Shaping a minibinder against a bacterial DUF433 protein

A phenylalanine on one of the target's helices lay at the heart of this site, with side chains from several binder helices gathered around its ring. The target was a bacterial DUF433 domain-containing protein, and the binder a helical minibinder of 91 residues.

Target sequence: MRRATSNAYNKLIKLAFEEQKLMFNNSSIISVSPDVMGGTPVFAGTRVPVQTLLDYLKAGESINDFLDGFPTVTREQVIAFLEEAGNNLVSMVA

Starting binder: SSPIDKLMKVMVKPSLEFLEENVDDLVKIFRGNPGLSPEELARKFAKKHGLNSFQTFIAALAFVGAEHYLAEGVKSPKEAFKLAREAIRAQ

Structure prediction before any mutation:
């Protein structure tokens, strides 16, 4: 449901998302390849989808629980991904 | 849609679902802290709920959106947050 008077806010969202996409595109933390999970974004060097981490976090499960279940992913990859995702964009939108 | 567009959707959807599930707390923080910027409100919400940086970024957009829609005449903060979530989802 969009209102005609929302153009400034919609433009802000678009710009913030383009900045975040640029950050993802330049990241060495994730990889996207049609040969891996049909192009699903995965942690680099693994077949573990980023979505799986997000599902764990949504369910209230810990990063430790995720790493125990998916040992090909390192703690450093998870921390780096979460810190790079959205990092500094909060102050840009404020 | 590109693979990066898919990643954005994968990250955005659960973040918006969390905001929807906790909209009463968004409203409480928004109304209880009239001097705080959207960034400060989002960080306060994020600290309370243990959110990561991306979830905090989406929350900040929601607080900006709530201010935007209320300034445009939307009658309640809860409805303003709903419109913000819909606008974010549509991107």

Every structure and binding change described here is a computational prediction, not an experimental observation.

That phenylalanine was target F17, initially surrounded by binder M8, V12, F57, I58, L61, I88 and Q91. Binder helix 1 also covered target F24, V50 and L54, while helices 3 and 4 met around target Y9. Each step mutated the incumbent, the best design so far, and was judged against it.

Step 1 combined V10->H, F54->L and L61->F, and underperformed in silico by a wide margin. No reliable pose emerged. Binder V10 had touched target Q51, F54 had rested on target Q20 and A85, and L61 had met target Y9, F17 and V93. A ring at 61 may have crowded those neighbors, but the mutations could not be judged separately.

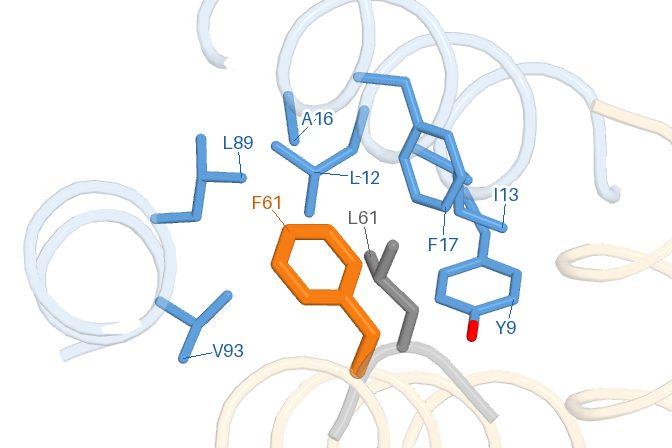
L61->F near target Y9, F17 and V93, with the old side chain gray, the new one orange and target residues blue. Throughout, dashed lines are the polar contacts of just the one model drawn; only those that persist from model to model count as bonds in the text.

Step 2, with P3->Y, F57->I and A90->L, underperformed in silico. Binder P3 had only grazed the target and A90 had no lasting contact, whereas F57 lay against target A16, F17, G86 and L89. Shrinking that ring is a plausible cause, although the variant's placement was too uncertain to check.

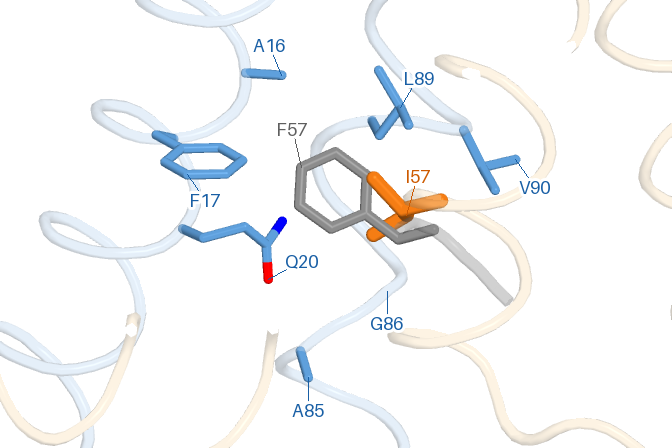
F57->I beside target A16, F17, G86 and L89.

In step 3, V10->L alone underperformed the incumbent in silico. Valine in binder helix 1 had leaned on target Q51, but leucine kept no consistent contact, and binder F54 lost its packing against target A85. Extra hydrocarbon apparently offered little beside a polar glutamine.

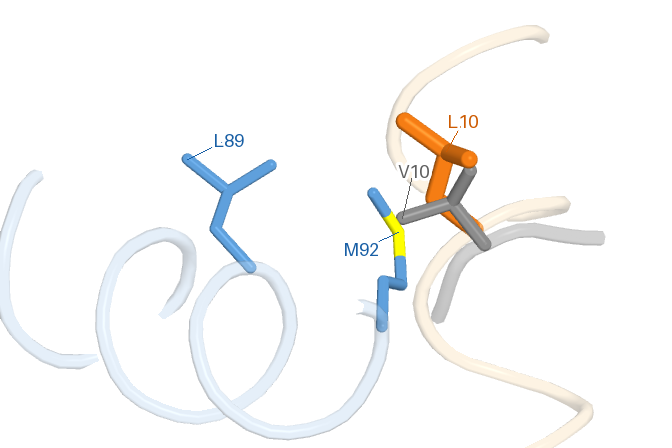
V10->L with target L89 and M92, the old binder overlaid on the new pose.

Step 4 paired P3->Q with E39->A and outperformed the incumbent in silico. Binder Q3 settled against target loop residues G39 and P41, which proline had hardly reached. In helix 2, A39 kept the contact with target V90 but gave up S91 and A94, while binder L61 gained target L12. Better reach at 3 or removing a charge beside a valine could each have helped. Both mutations were carried forward.

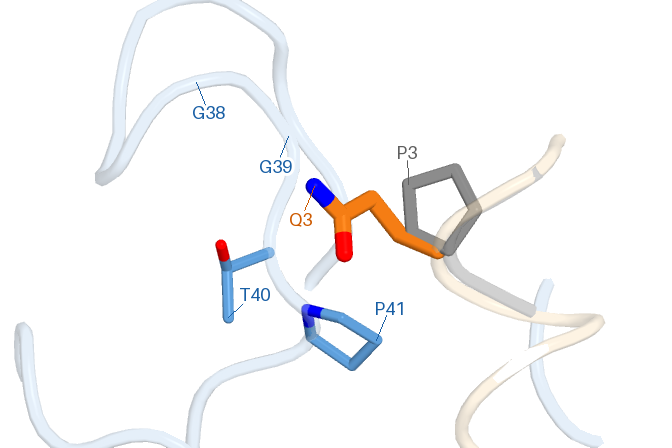
P3->Q by target G38, G39, T40 and P41, the old binder overlaid on the new pose.

Step 5 introduced V10->E, P14->Y and E72->N, which together outperformed the incumbent in silico. Binder E10 stayed against target Q51. Y14 reached target L57 and K58, where proline had made no stable contact, and replacing a proline may also have steadied helix 1. In helix 3, N72 turned a glancing contact into hydrogen bonds with target T5 and the backbone of target R3, a natural role for an amide. The credit could not be divided, and all three were kept.

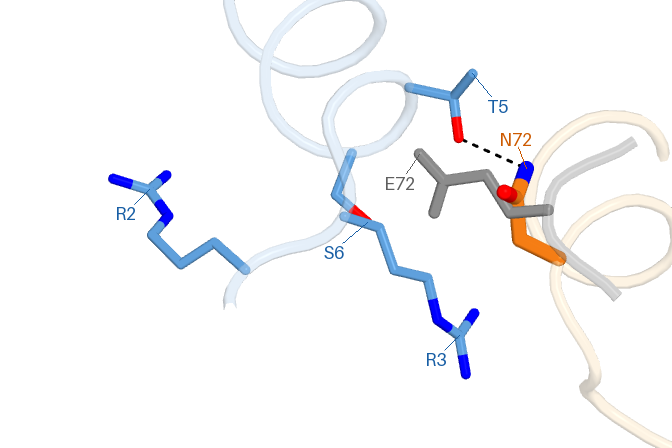
E72->N alongside target R2, R3, T5 and S6.

For step 6, M8->F, M11->E and S53->P underperformed heavily in silico, leaving no trustworthy pose. Binder M8 had spanned target F17, Q20, K21 and F24, and M11 had nestled among target F24, L54 and F81, where burying a charge would be costly. Proline at 53 would also be unable to donate the hydrogen bond serine had made to the backbone of target E83.

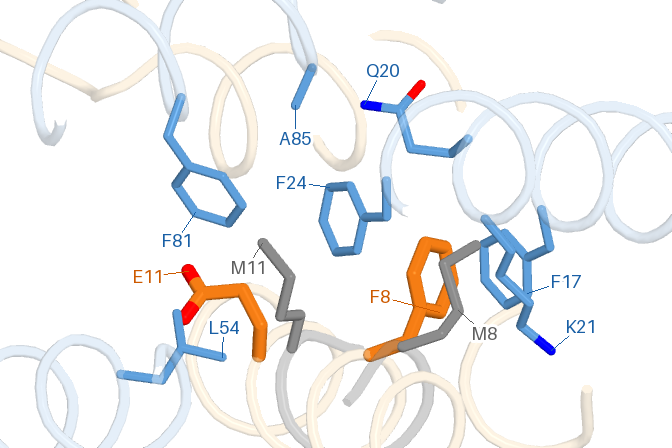
M8->F and M11->E among target F17, F24, L54 and F81.

The mutations of step 7, S1->F and L61->M, underperformed in silico. Binder F1 found no regular partner. M61 kept the backbone hydrogen bond to target Y9 and the contact with L12, but traded target F17 and V93 for I13. Binder H68 and N72 also lost hydrogen bonds to target T5, suggesting that branched leucine had seated helix 3 better.

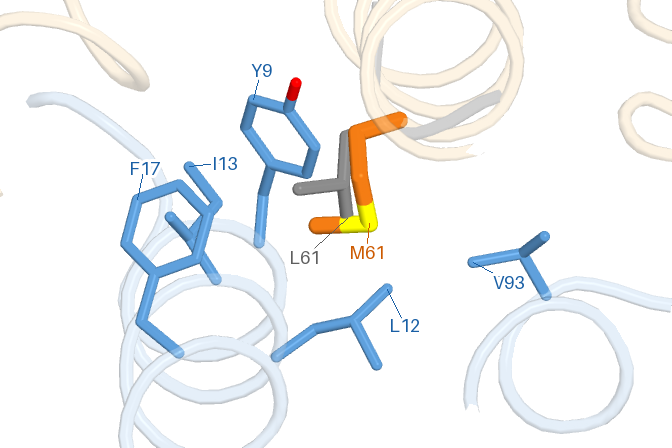
L61->M amid target Y9, L12, I13, F17 and V93.

Step 8 made Q91->D and came out level with the incumbent in silico. The binder's last residue still touched target I13 and F17 and added K14, though without a salt bridge. Meanwhile binder L61 lost target V93, and N72 its hydrogen bond to target T5. Glutamine was retained.

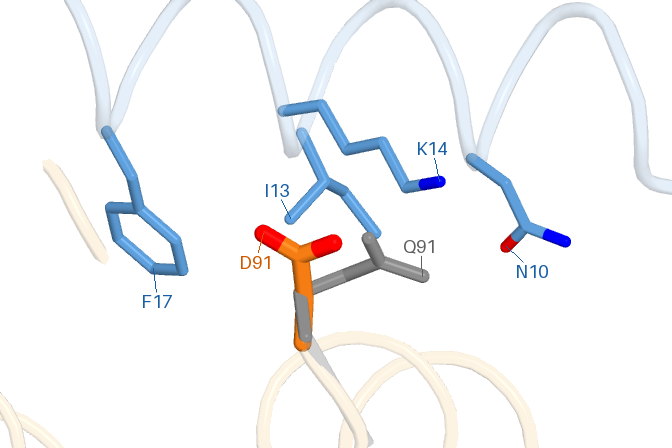
Q91->D next to target N10, I13, K14 and F17.

With Y14->K in step 9, the design underperformed sharply in silico and could not be placed with confidence. The binder tyrosine had lain against target L57 and K58. Since earlier designs had managed with a proline that made no lasting contact, losing the ring was probably only part of the cost, and repulsion from target K58 may have added to it.

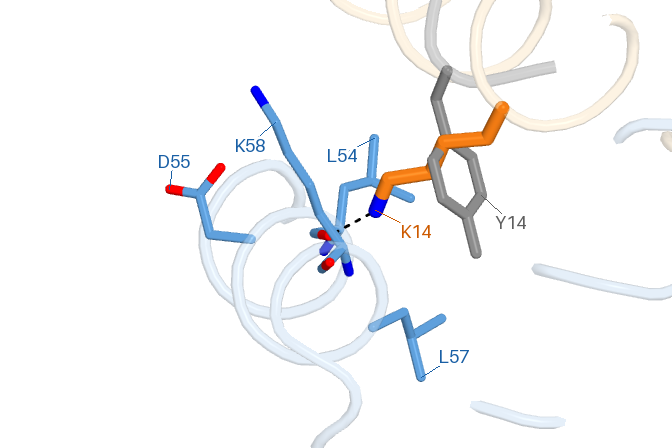
Y14->K near target L54, D55, L57 and K58.

Step 10 brought M8->F and M11->Q, and the pair greatly underperformed in silico. Again no dependable pose was found, this time with binder S53 intact and no new charge. Either a rigid ring at 8 fitted poorly between target F17 and F24, or a polar group at 11 was unsuited to target F24, L54 and F81, or both.

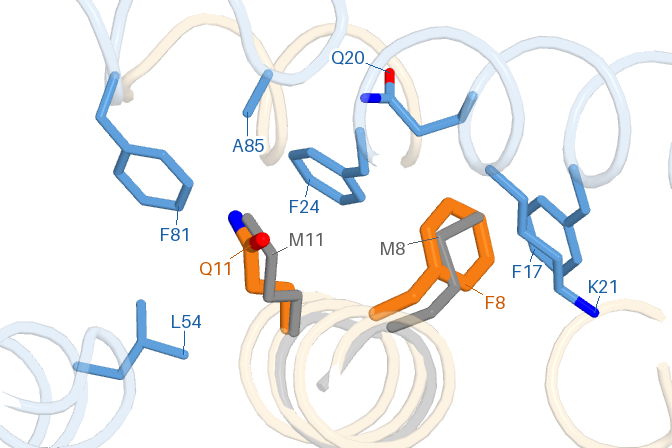
M8->F and M11->Q near target F17, F24, L54 and F81, the variant overlaid on the earlier pose.

In step 11, Q3->L, E10->K and H68->S underperformed by a long way in silico. Binder Q3 had covered target G39 and P41, and E10 had touched target Q51. H68 had packed against target Y9 and hydrogen-bonded to the backbone of T5 and S6, a span serine would struggle to cover. With the pose unresolved, no single cause could be identified.

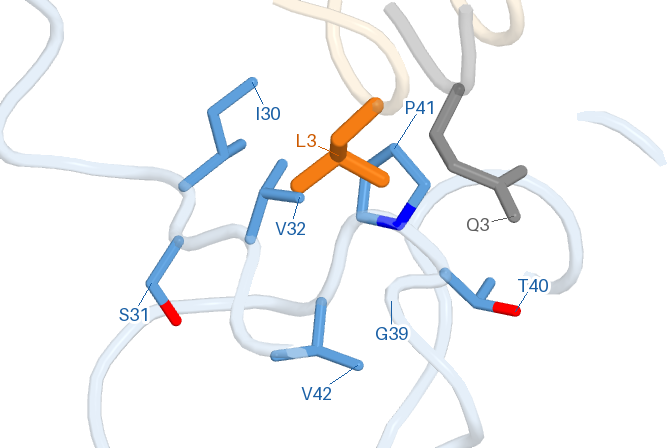
Q3->L near target V32, G39 and P41, the variant overlaid on the earlier pose.

Step 12, K13->Q with A39->G, roughly tied the incumbent in silico. Binder Q13 removed a positive charge near target K58 but made no contact of its own. Binder G39 exchanged packing on target V90 and A94 for a backbone hydrogen bond with V93. Gains and losses may have cancelled, and neither mutation was kept.

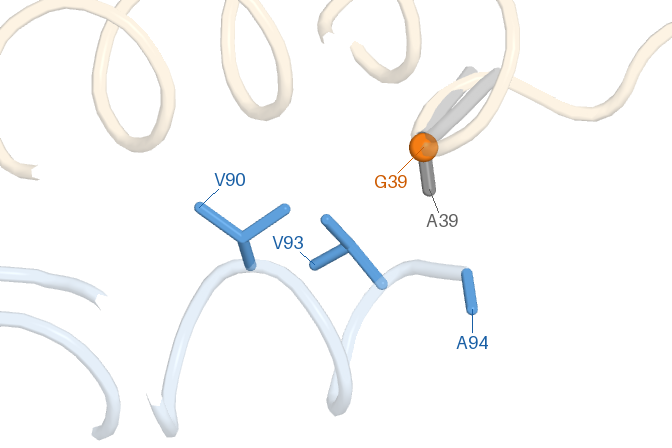
A39->G beside target V90, V93 and A94.

E17->R, in step 13, made no appreciable difference in silico. Binder E17 had only brushed target K58, and arginine held no steady contact, so it could presumably point into solvent and avoid the like charge. Glutamate stayed.

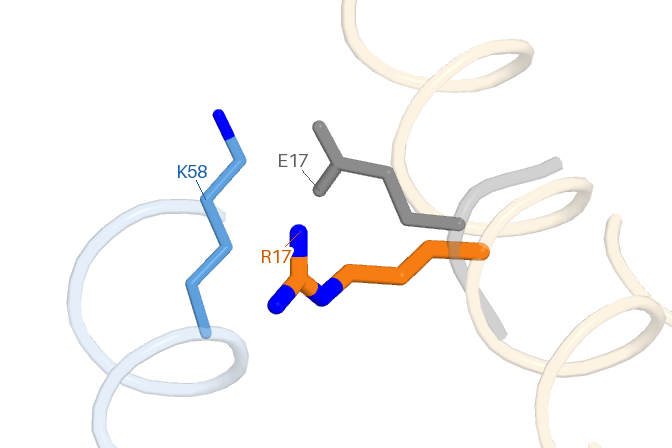
E17->R near target K58.

Step 14 applied L7->F, E17->Y and A84->L and underperformed severely in silico, with no credible pose. Binder L7 had fitted against target P41 and V50, and A84 in helix 4 against target Y9. Either enlargement could have pushed the surfaces apart, whereas binder position 17 had seemed more forgiving.

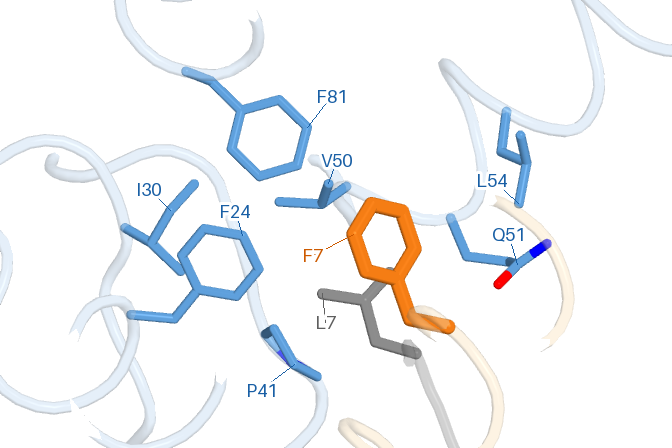
L7->F among target F24, P41, V50 and L54.

In step 15, L7->I and E17->D underperformed in silico. Binder I7 kept target P41 and V50 and added L54, while the shorter D17 no longer brushed target K58. However, binder Q3, I4 and E10 lost their contacts with target G39, V32 and Q51, respectively. Branching closer to the backbone at 7 may have shifted helix 1.

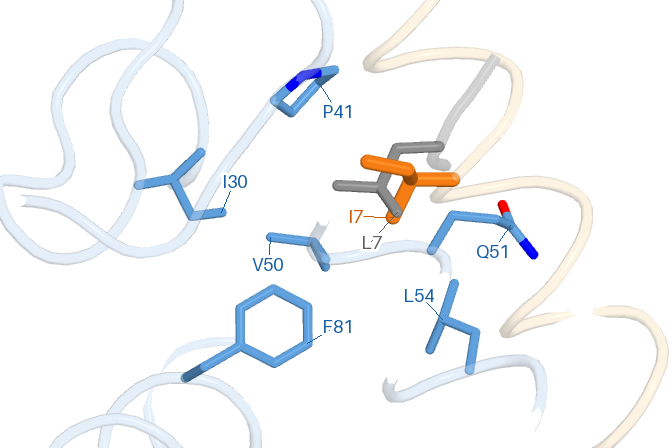
L7->I against target P41, V50 and L54.

Step 16 comprised I4->W, A39->F and A87->W, and it underperformed drastically in silico. Binder I4 had touched target F24 and V32, A39 target V90 and A94, and A87 target Y9. No convincing pose remained, perhaps because large rings could not fit where compact side chains already reached the target.

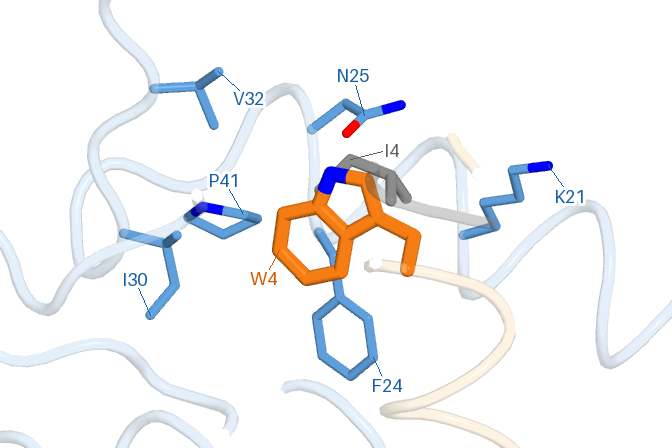
I4->W near target K21, F24, V32 and P41.

Step 17 joined M8->L, A60->F and Q91->Y, and performed much like the incumbent in silico. Binder L8 held target K21 and F24 but let go of F17 and Q20. Binder F60 merely skimmed target S91, and Y91 kept target F17 without I13. New contacts elsewhere, including a hydrogen bond from binder S53 to the backbone of target A85, may have compensated. None of the mutations was adopted.

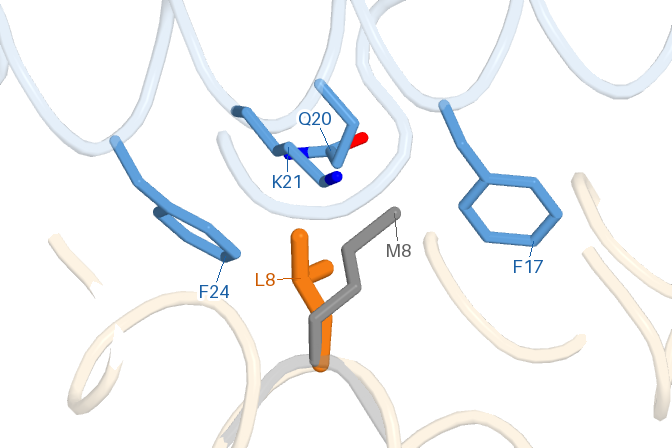
M8->L beside target F17, Q20, K21 and F24.

Step 18 made E10->K, which outperformed the incumbent in silico and was kept. Binder K10 still packed against target Q51, while nearby Y14 moved from target L57 to L54 and gained a hydrogen bond to D55. A positive charge may suit the neighborhood of that aspartate better than a negative one, though no salt bridge to it appeared. The result suggests that step 11 had suffered from Q3->L, H68->S or the combination.

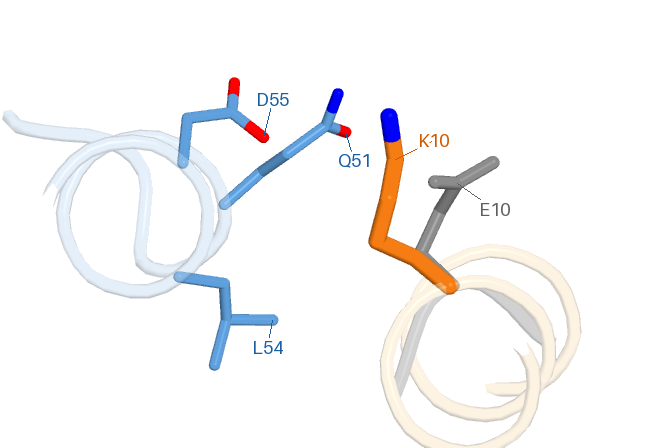
E10->K near target Q51, L54 and D55.

In step 19, F57->I together with H68->E underperformed in silico. Binder I57 retained target G86 and L89 and added V90, but no longer reached A16 or F17. Binder E68 scarcely met target T5, giving up histidine's backbone hydrogen bonds and its packing on target Y9. Binder F54 also lost its backbone bond to target A85. Helix 3 had apparently loosened at both ends, though neither mutation was tested alone.

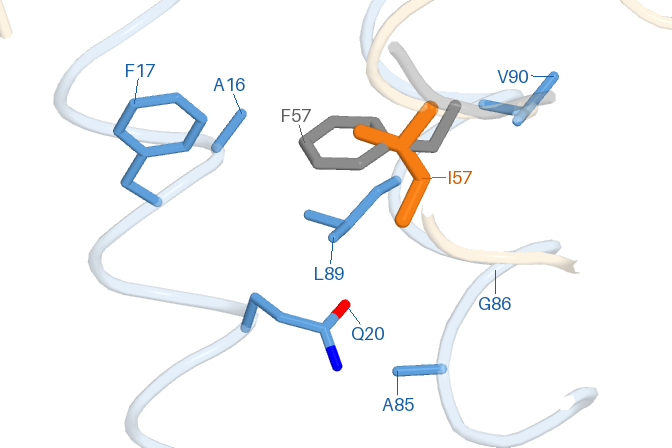
F57->I with target A16, F17, G86, L89 and V90.

The best design overall came from step 18 and carried P3->Q, V10->K, P14->Y, E39->A and E72->N. It far outperformed the starting binder in silico, with a confidently predicted interface that included a salt bridge between binder E17 and target K58.

Final binder: SSQIDKLMKKMVKYSLEFLEENVDDLVKIFRGNPGLSPAELARKFAKKHGLNSFQTFIAALAFVGAEHYLANGVKSPKEAFKLAREAIRAQ

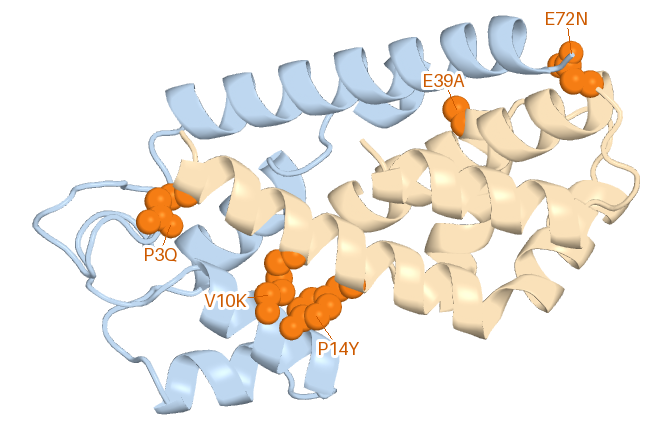
The final complex, with the target pale blue, the binder pale orange and side chains that differ from the start as orange spheres.

The predictions favor a binder that keeps a close-fitting hydrophobic center: F57 and L61 against target F17, M11 against target F24, L54 and F81, and L7 against target P41 and V50. Binder position 8 held methionine, with leucine tolerated in one combination. Around target Y9, they favor H68 and small residues at binder 84 and 87. Most of these preferences are inferred from grouped mutations.

At the rim, the predictions favor polar side chains with suitable reach: binder Q3 on the target loop, N72 by target T5, K10 by target Q51, and Y14, which can both pack on target L54 and hydrogen-bond to D55. Of these, only positions 10 and 14 were tested singly. Binder position 39 did well with small residues, while 17 and 91 tolerated changes of charge.

The computed results argue against leucine at binder 10 and lysine at 14 and, less directly, against polar groups at 11, a ring at 8, losing the rings at 57 and 68, or adding bulk where a compact side chain already meets the target.